The residue to know first at this site is an arginine on a strand of the target, with an aspartate just two positions further along. A binder that brings an acid to the arginine also brings it close to the aspartate, and much of the site has this mixed character: acids and bases close together, with a few greasy or aromatic side chains among them. The target is an integrase from Scalindua, and the sequence shown may be only one domain of it. Everything said here about structure and binding is computed, not measured in a laboratory.

Target, Scalindua integrase: MYANIDDFVEDLNKLKKEYLPNSELETVYKRTDKVSIRITISSSIFIDVYANIENNRYDLSLIKDNQRVFGYDNLESWHYHPLNKQDDHIEIDEPSFNKIFNELTNLIHIL
Starting minibinder, 78 residues: NPEEDIKEKQIIIKIIEKIKKIIKIIMKRISKKRKKASKGEKEALLNQLDRYDGITHELDQEEANPQSVIDELREILQ

Predicted complex (target, then binder):
Amino acid sequence: MYANIDDFVEDLNKLKKEYLPNSELETVYKRTDKVSIRITISSSIFIDVYANIENNRYDLSLIKDNQRVFGYDNLESWHYHPLNKQDDHIEIDEPSFNKIFNELTNLIHIL
Amino acid sequence: NPEEDIKEKQIIIKIIEKIKKIIKIIMKRISKKRKKASKGEKEALLNQLDRYDGITHELDQEEANPQSVIDELREILQ
Repeated sequence: MYANIDDFVEDLNKLKKEYLPNSELETVYKRTDKVSIRITISSSIFIDVYANIENNRYDLSLIKDNQRVFGYDNLESWHYHPLNKQDDHIEIDEPSFNKIFNELTNLIHIL
Repeated sequence: NPEEDIKEKQIIIKIIEKIKKIIKIIMKRISKKRKKASKGEKEALLNQLDRYDGITHELDQEEANPQSVIDELREILQ
């Protein structure tokens, strides 16, 4: 998906500005091949983003009250964990990150 | 004592790398088992993989505490 972690971070920043302009983005850690980012929506609502370009792993999780309530990841295959059904895996074709941010933003409005 | 602090940090790094190696072995075994499993069992095995994957993220943090991860792994492996 990405060959360069800096390209992923650049695209993530663009998406954050477009969909969540009032949120705060913090890089939790960044290394040559991986990054962990937290986007803070409120004191209890976050988006946690993990990317590792070495093994092509991505995880974008919506956190409410210290619990994942929804998320997209490609562990083994691309899937999402439906709202309030975190043990469920709904298989999907590779999504765009634009689609993921659109869905996360819609969910944030109804939390 | 800065010399002792450096040695302690080096020991912690070695412990973390060993734990990551063990987790990779466990995840490979679960992934292999998942390929042969029924549809219902595939879901449960993927949830196990999710939990181990989360632990590797925890270990990538700069302030990672290997003892808390060992305790978590003991709980999982019981």

The arginine is Arg57 and its neighbor is Asp59. In the starting model, the binder meets the target with two helices. On the second, Asp53 forms a salt bridge with target Arg57, Asp60 does the same with target Lys34, and Leu46 and Leu49 lie against a loop containing Leu75 and Glu76. On the first, Ser31 and Arg34 both reach target Glu76. The starting design is the first current lead.

The first variant carries four substitutions, all on the second helix: Leu46 to Met, Leu49 to Asn, Asp50 to Val and Asp60 to Ile. Leu46 rests against target Leu75, Glu76 and His89, and Leu49 against Glu76. Asp50 hydrogen-bonds to His89 despite lying near Asp73, while Asp60 pairs with Lys34, touches Tyr29 and uses its backbone to hydrogen-bond to Arg31. The variant ranks far lower, and the model finds no placement it trusts. Replacing two acids with greasy side chains probably costs polar contacts, but the four changes cannot be separated. The start remains the current lead.

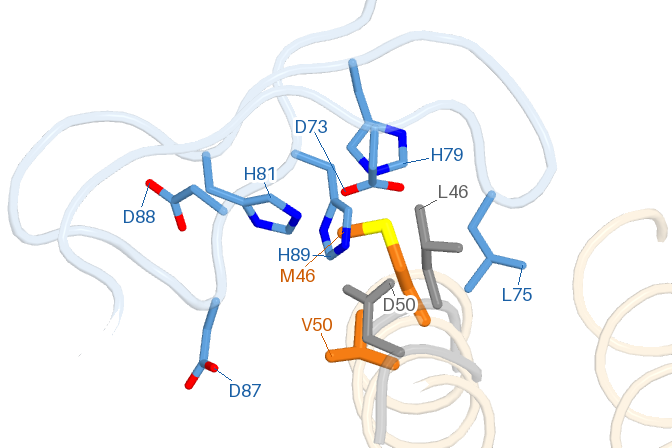
Leu46 to Met and Asp50 to Val, laid onto the earlier design's pose, with old side chains gray, new ones orange and target residues including Asp73, Leu75 and His89 blue. In every panel, a dashed line is a polar contact in that particular model; the text follows the consensus of the predictions, so the two can differ.

Leu46 to Phe, Leu49 to Glu and Gln61 to Glu come together next. The two leucines have the contacts just described; Gln61 only grazes target Val28 and Tyr29. The modelled interaction gets much weaker, with no dependable docked arrangement, so the lead is unchanged. One likely contributor is Glu49, which would set an acid against the target's own Glu76.

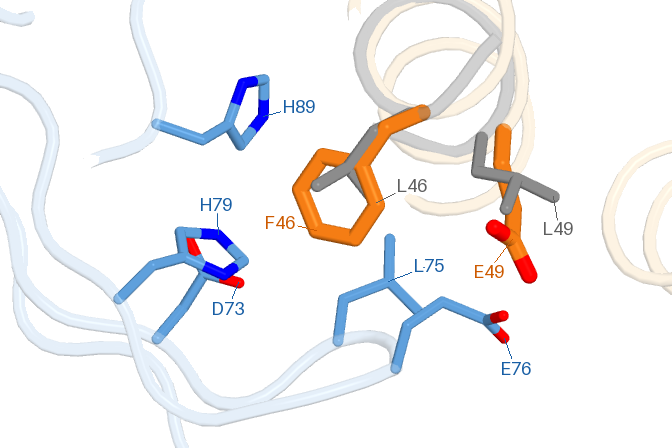
Leu46 to Phe and Leu49 to Glu, laid onto the earlier design's pose, near target Leu75, Glu76 and His89.

Another variant of the same lead combines Arg34 to Met, Leu46 to Gln and Asn47 to Asp. Arg34 forms salt bridges with target Glu76 and Glu91. Asn47 lies against Asp87, and its side chain hydrogen-bonds to that residue's backbone. Together the substitutions are computed to be strongly unfavorable, and the binding pose becomes uncertain. An aspartate at 47 probably meets repulsion from target Asp87. The lead stays in place.

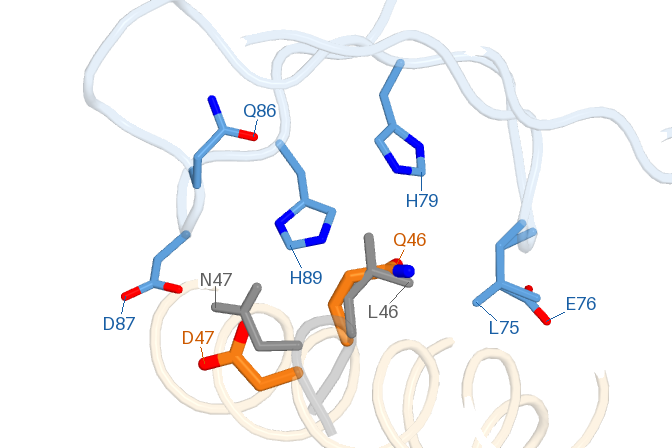
Leu46 to Gln and Asn47 to Asp, near target Leu75, Glu76, Asp87 and His89.

The next four substitutions are Leu46 to Val, Asn47 to His, Leu49 to Gln and Asp53 to Gly. Besides its salt bridge with target Arg57, Asp53 touches Leu75 and sits near the like-charged Asp59. This variant falls far below the current lead, again without a reliable pose. Glycine has no side chain with which to answer Arg57, which may be part of the cost. The start is kept.

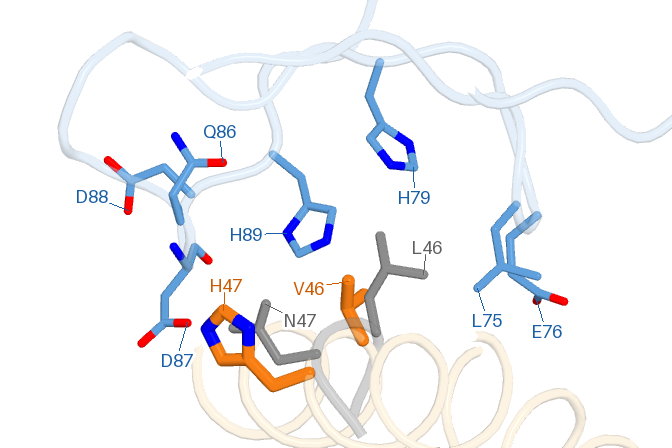
Asn47 to His and Leu46 to Val, laid onto the earlier design's pose, near target Glu76, Asp87, Asp88 and His89.

Glu43 to Leu, Leu46 to Thr, Asp60 to Phe and Gln61 to Lys make up the following variant. Glu43 lies against target His89 and hydrogen-bonds to its backbone, but it is also close to Asp88, another acid. Compared with the lead, the predicted binding is much poorer, and no pose can be relied on. Phenylalanine cannot replace the charge that Asp60 offers Lys34, a plausible part of the loss. Nothing is carried forward.

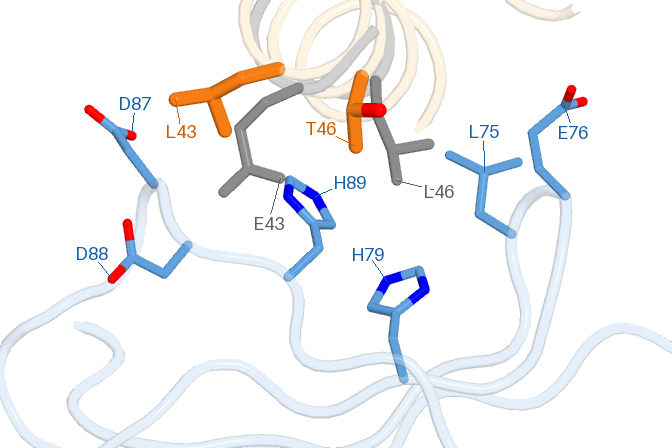
Glu43 to Leu and Leu46 to Thr, laid onto the earlier design's pose, near target Leu75, Asp87, Asp88 and His89.

Both helices change in the next variant: Met27 to Phe, Arg34 to Lys, Leu49 to Ser and Asp50 to Tyr. Met27 makes only slight contact with target Leu75, whereas Arg34, Leu49 and Asp50 have the fuller contacts already described. The variant ranks far lower than the lead, with its docking unresolved. Lysine keeps the positive charge at 34, so that position offers no obvious explanation, and the other three changes cannot be told apart. The start still leads.

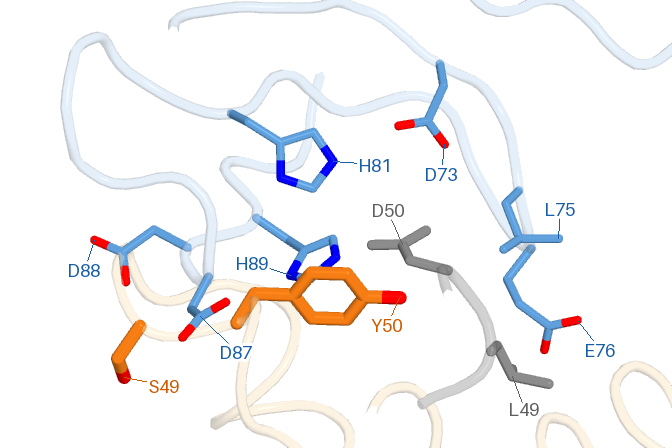
Asp50 to Tyr and Leu49 to Ser, laid onto the earlier design's pose, near target Asp73, Leu75, Glu76 and His89.

Ser31 to Lys, Leu49 to Phe and Asp50 to Phe follow. Ser31 hydrogen-bonds to target Glu76, the residue Leu49 lies against, while Asp50 reaches His89. The modelled interaction gets weaker, though the drop is smaller than those before it, and the pose is still not trusted. A lysine should suit Glu76 on charge alone, so the trouble may lie with the two bulky phenylalanines. The lead does not change.

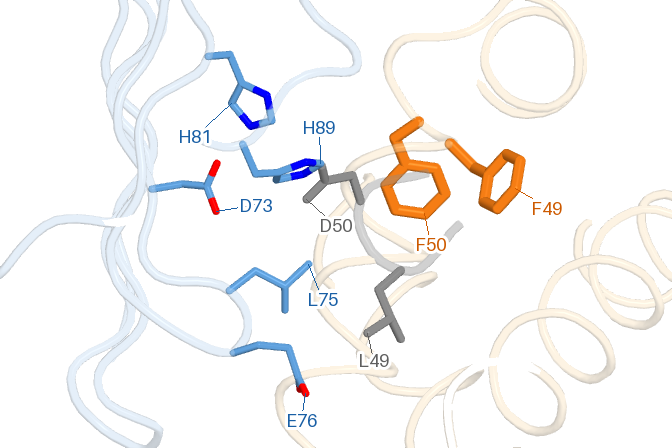
Asp50 to Phe and Leu49 to Phe, laid onto the earlier design's pose, near target Asp73, Leu75, Glu76 and His89.

Now Ser31 becomes Glu, Glu43 becomes Ile and Leu46 becomes Val. The old side chains contact target Glu76, His89, and the Leu75, Glu76 and His89 group, respectively. As a set, the substitutions are computed to be far less favorable than the lead, and the model cannot place the binder with confidence. Glu31 probably repels Glu76. The start is retained.

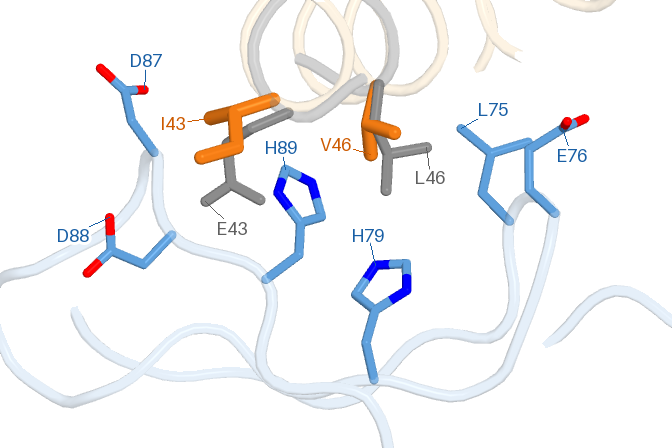
Glu43 to Ile and Leu46 to Val, laid onto the earlier design's pose, near target Leu75, Glu76, Asp88 and His89.

Leu46 to Ala, Leu49 to Phe and His57 to Tyr form another variant. His57 rests on target Tyr50, and the two leucines cover the loop around Glu76. Predicted binding is again much weaker than for the lead, with no settled pose. Alanine gives up most of the greasy bulk of Leu46, a likely but unproven part of the problem. The lead stands.

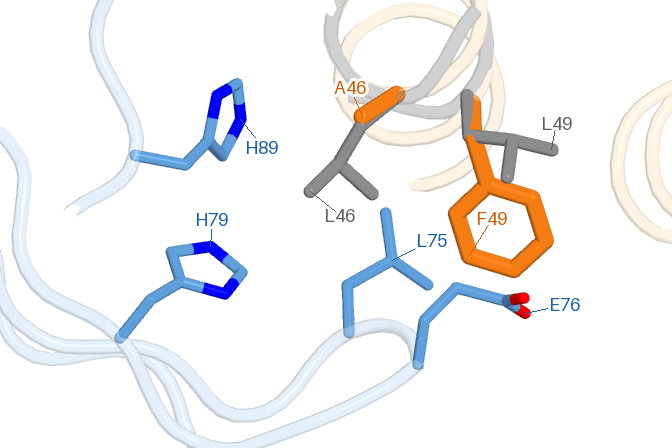
Leu46 to Ala and Leu49 to Phe, laid onto the earlier design's pose, near target Leu75, Glu76 and His89.

Four second-helix substitutions come next: Glu41 to Gln, Glu43 to Lys, Gly54 to Gln and Gln61 to Arg. Glu41 and Gly54 have no steady contact with the target, Gln61 only grazes it, and Glu43 holds the backbone of His89 while crowding Asp88. This variant ranks far higher and becomes the current lead. Lys43 now forms a salt bridge with target Asp88, Gln54 hydrogen-bonds to Asp59, and Arg61 lies against Val28. Elsewhere, Asp50 exchanges its His89 hydrogen bond for a salt bridge with Arg68, and His57 gains contact with Asp59, including a hydrogen bond. Turning a like-charge clash at 43 into an attraction probably helps, but the gain belongs to the group.

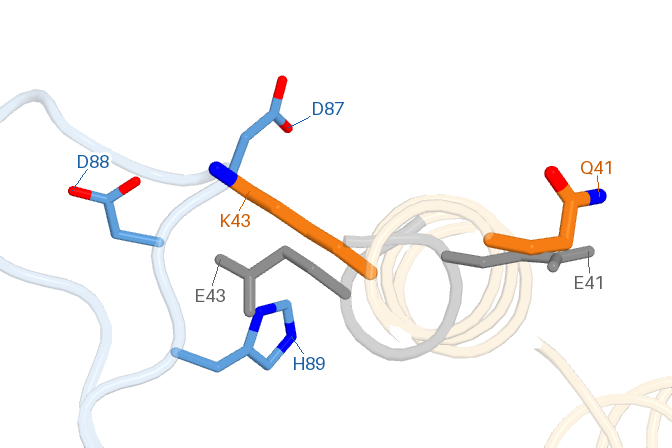
Glu43 to Lys and Glu41 to Gln, near target Asp87, Asp88 and His89.

From this new lead, one variant combines Asn1 to Ser, His57 to Lys and Arg61 to Gln. Asn1 has no steady target contact; His57 touches target Tyr50 and Asp59, and Arg61 touches Val28. The modelled interaction gets much weaker, so the lead holds. Lys57 does form a salt bridge with Asp59, but it also sits near the like-charged Arg57, a probable drawback. Gln61 barely reaches Tyr29. The pose shifts, and contacts made by Asn47, Gln54 and Ala64 are lost with it.

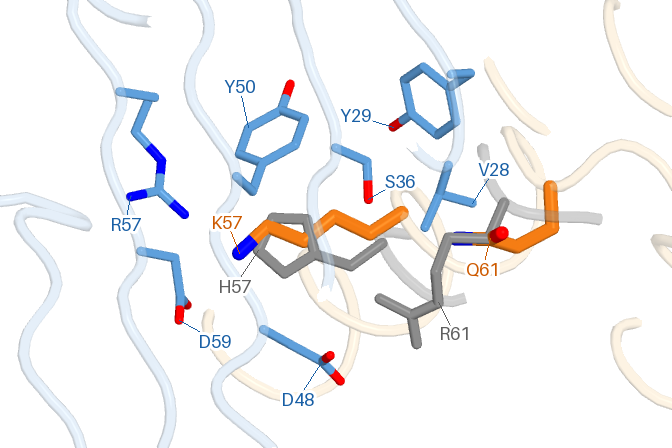
His57 to Lys and Arg61 to Gln, near target Val28, Tyr50, Arg57 and Asp59.

Glu8 to Leu, Arg34 to Val and Glu58 to Arg are tested together on the same lead. Glu8 and Glu58 have no steady contact with the target, while Arg34 still forms a salt bridge with target Glu76. The variant ranks higher and takes over as the current lead. Val34 only skims Glu76, so a charged contact has gone, while Met27 now lies against Leu75. That small greasy gain does not clearly explain the improvement, and the contacts do not show which substitution matters.

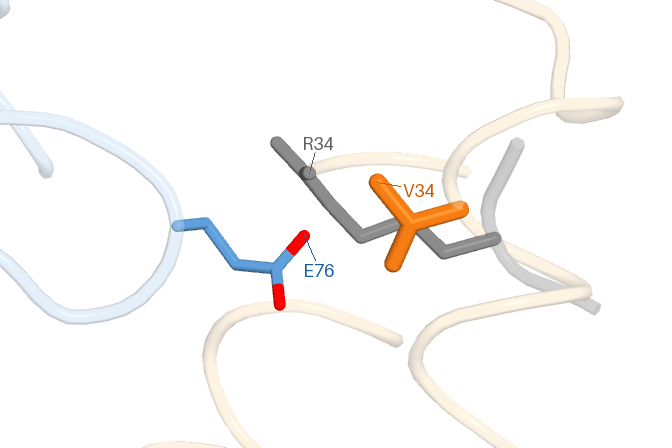
Arg34 to Val, near target Glu76.

The updated lead next receives Lys43 to His, Asn47 to Glu, His57 to Gln and Arg61 to Lys. Here Lys43 touches target Asp87 and pairs with Asp88, Asn47 holds the Asp87 backbone, His57 contacts Tyr50 and Asp59, and Arg61 lies on Val28. The set is computed to be strongly unfavorable, and the pose is lost. Glu47 probably suffers from having Asp87 beside it. The lead is unchanged.

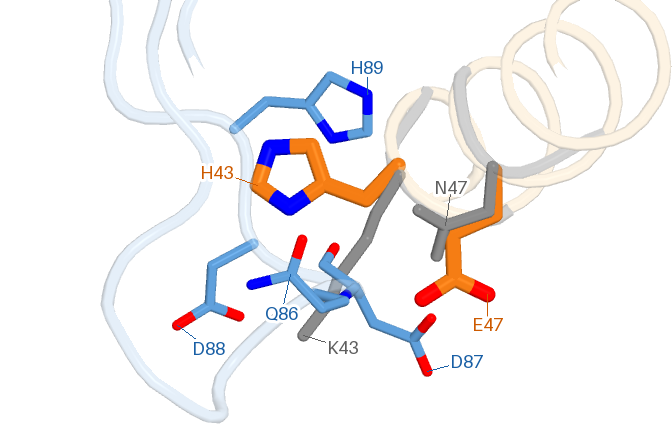
Lys43 to His and Asn47 to Glu, laid onto the earlier design's pose, near target Gln86, Asp87, Asp88 and His89.

Lys43 to Val, Asp50 to Phe and Asp53 to Glu affect three charged positions, whose partners on the target are Asp88, Arg68 and Arg57. Predicted binding drops far below that of the lead, without a credible pose. Valine and phenylalanine cannot form the first two salt bridges, which likely matters; Glu53 at least keeps its charge. The lead remains.

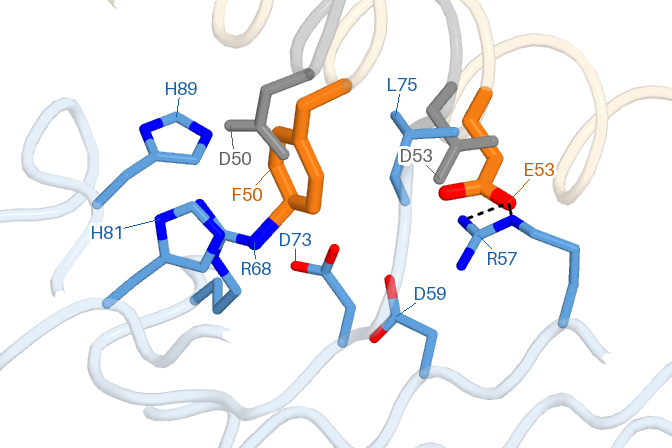
Asp50 to Phe and Asp53 to Glu, near target Arg57, Asp59, Arg68 and Asp73.

Another variant has Ser31 to Tyr, Asn47 to Thr, Leu49 to Tyr and Asp60 to Pro. Ser31 and Leu49 both meet target Glu76, Asn47 meets Asp87, and Asp60 contacts Tyr29 and pairs with Lys34. It ranks far lower than the lead, with no confident docking. Proline fits poorly within a helix and carries no charge for Lys34, so it is a reasonable suspect among the four. Nothing is kept.

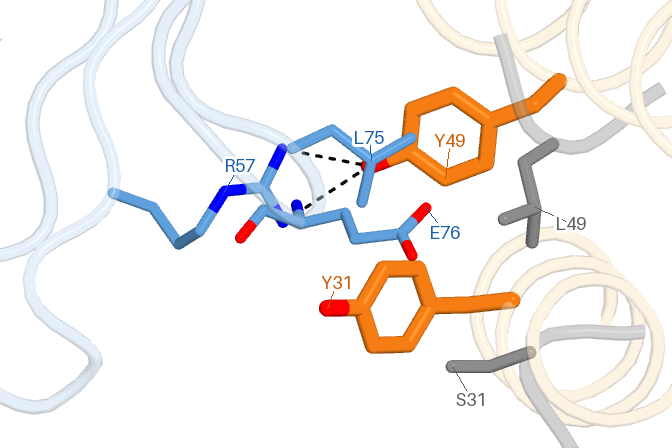
Leu49 to Tyr and Ser31 to Tyr, near target Arg57, Leu75 and Glu76.

Met27 to Ile, Leu49 to Phe and Ala64 to Leu exchange one nonpolar side chain for another. The originals lie against target Leu75, Glu76 and Tyr29, respectively. Even so, the modelled interaction gets much weaker and the pose is no longer dependable. Polarity barely changes, so size or shape may be at fault; leucine could crowd the space that alanine occupies beside Tyr29. The lead continues.

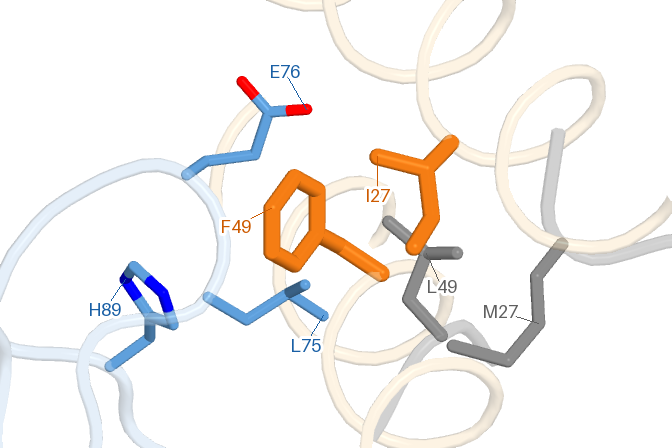
Leu49 to Phe and Met27 to Ile, near target Leu75, Glu76 and His89.

Asp53 to Glu, Gln54 to His and Ala64 to Ile are then combined. Asp53 pairs with target Arg57, Gln54 hydrogen-bonds to Asp59, and Ala64 rests on Tyr29. The result is far less favorable than the lead, and the binder cannot be placed reliably. Glu53 preserves the charge but is longer, and Ile64 is bulkier than alanine, so poor fit is a possible cause. The lead is not replaced.

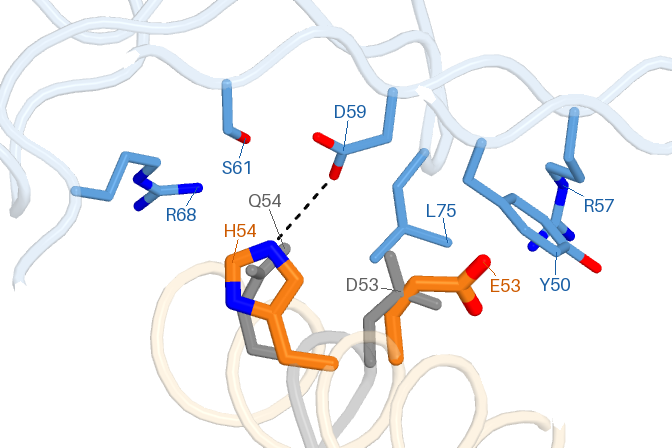
Asp53 to Glu and Gln54 to His, near target Tyr50, Arg57, Asp59 and Leu75.

Leu46 to Tyr, Leu49 to Val and Arg61 to Leu form the next set. In the lead, Leu46 covers target Glu76 and His89, Leu49 covers Glu76, and Arg61 lies on Val28. The variant ranks far below the lead, again with no trusted pose. A leucine facing Val28 sounds reasonable, so simple polarity does not account for this result. The lead is retained.

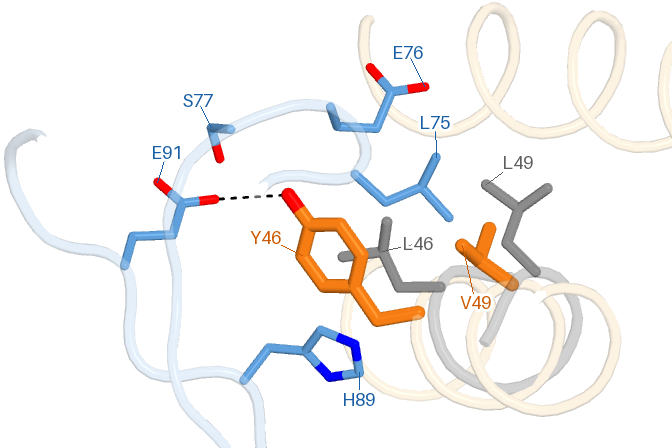
Leu46 to Tyr and Leu49 to Val, near target Leu75, Glu76 and His89.

Lys43 to Ser, Asp50 to Glu, His57 to Lys and Arg61 to Gln are introduced together. Their old contacts are with target Asp87 and Asp88, Arg68, Tyr50 and Asp59, and Val28, in that order. The modelled interaction gets much weaker, although this time the pose can be read. Ser43 hardly touches Asp87 and has no charge for Asp88, a likely cost. Glu50 keeps the Arg68 salt bridge, Gln61 touches Tyr29, and Lys57 pairs with Asp59 but again lies near Arg57. Binder Lys42 even gains a salt bridge with Glu91, while Met27 and Gln54 lose their contacts, so counting charged pairs does not explain the ranking. The lead stays.

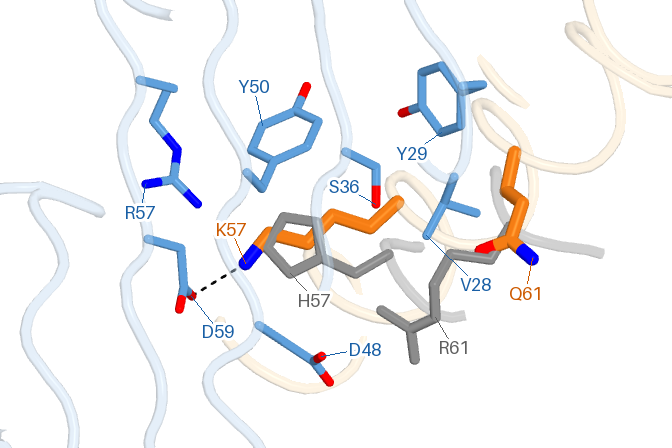
His57 to Lys and Arg61 to Gln, near target Val28, Tyr50, Arg57 and Asp59.

The best design overall is therefore the lead that includes Leu8, Val34 and Arg58 alongside Gln41, Lys43, Gln54 and Arg61. It ranks far higher than the start, and its interface is modelled with confidence.

Final design: NPEEDIKLKQIIIKIIEKIKKIIKIIMKRISKKVKKASKGQKKALLNQLDRYDQITHRLDREEANPQSVIDELREILQ

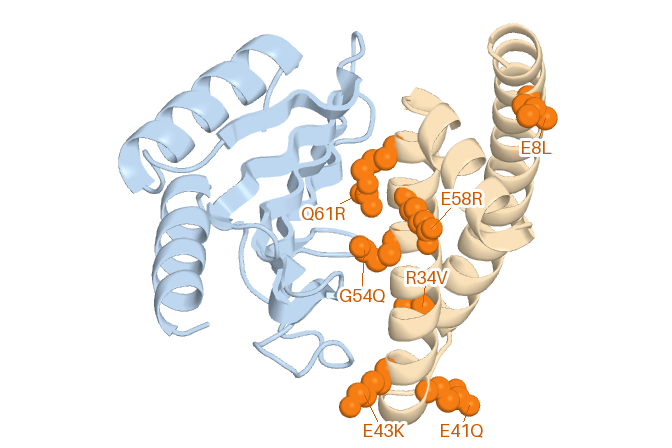
The whole final complex, with the target pale blue, the binder pale orange and the side chains that differ from the start shown as orange spheres.

What this target appears to want is a second helix whose charges are matched residue by residue. The predictions favor a positive side chain at binder 43, where lysine meets target Asp87 and Asp88. Glutamate is present in the lower-ranked start, and Leu, Ile, His, Val and Ser appear only in variants that lose, though always with other changes. They also favor acids at 50, 53 and 60, facing target Arg68, Arg57 and Lys34. Charge alone may not be enough: glutamate at 50 or 53 appears only in losing sets, so the shorter aspartate is the safer choice.

Between these charges, leucine at 46 and 49 covers the loop around target Glu76 and, at 46, His89. Every replacement sampled there, whether larger, smaller or polar, belongs to a variant that ranks lower. None was tested alone, so this is a strong hint rather than proof. Asparagine at 47 suits the backbone of target Asp87; acids there are best avoided, and His and Thr fare no better in their sets.

Toward the far end of the helix, the predictions favor glutamine at 54 and histidine at 57, both hydrogen-bonding to target Asp59. Lysine at 57 is a doubtful choice: both variants carrying it lose, and both place it near target Arg57, but both also replace Arg61 with Gln. Arginine at 61 lies against Val28, and small alanine at 64 suits Tyr29, with Leu and Ile there found only in losing sets.

The first helix plays a lighter part. Serine at 31 hydrogen-bonds to target Glu76, where another acid looks unwise, and methionine at 27 rests on Leu75. The salt bridge from Arg34 seems dispensable, since the best design has valine there, though why that set improves is unclear. One loose end is binder Lys20, which sits near the like-charged target Lys34. For the next round, the predictions favor keeping the second-helix contacts intact and changing one position at a time, so that each effect can be seen on its own.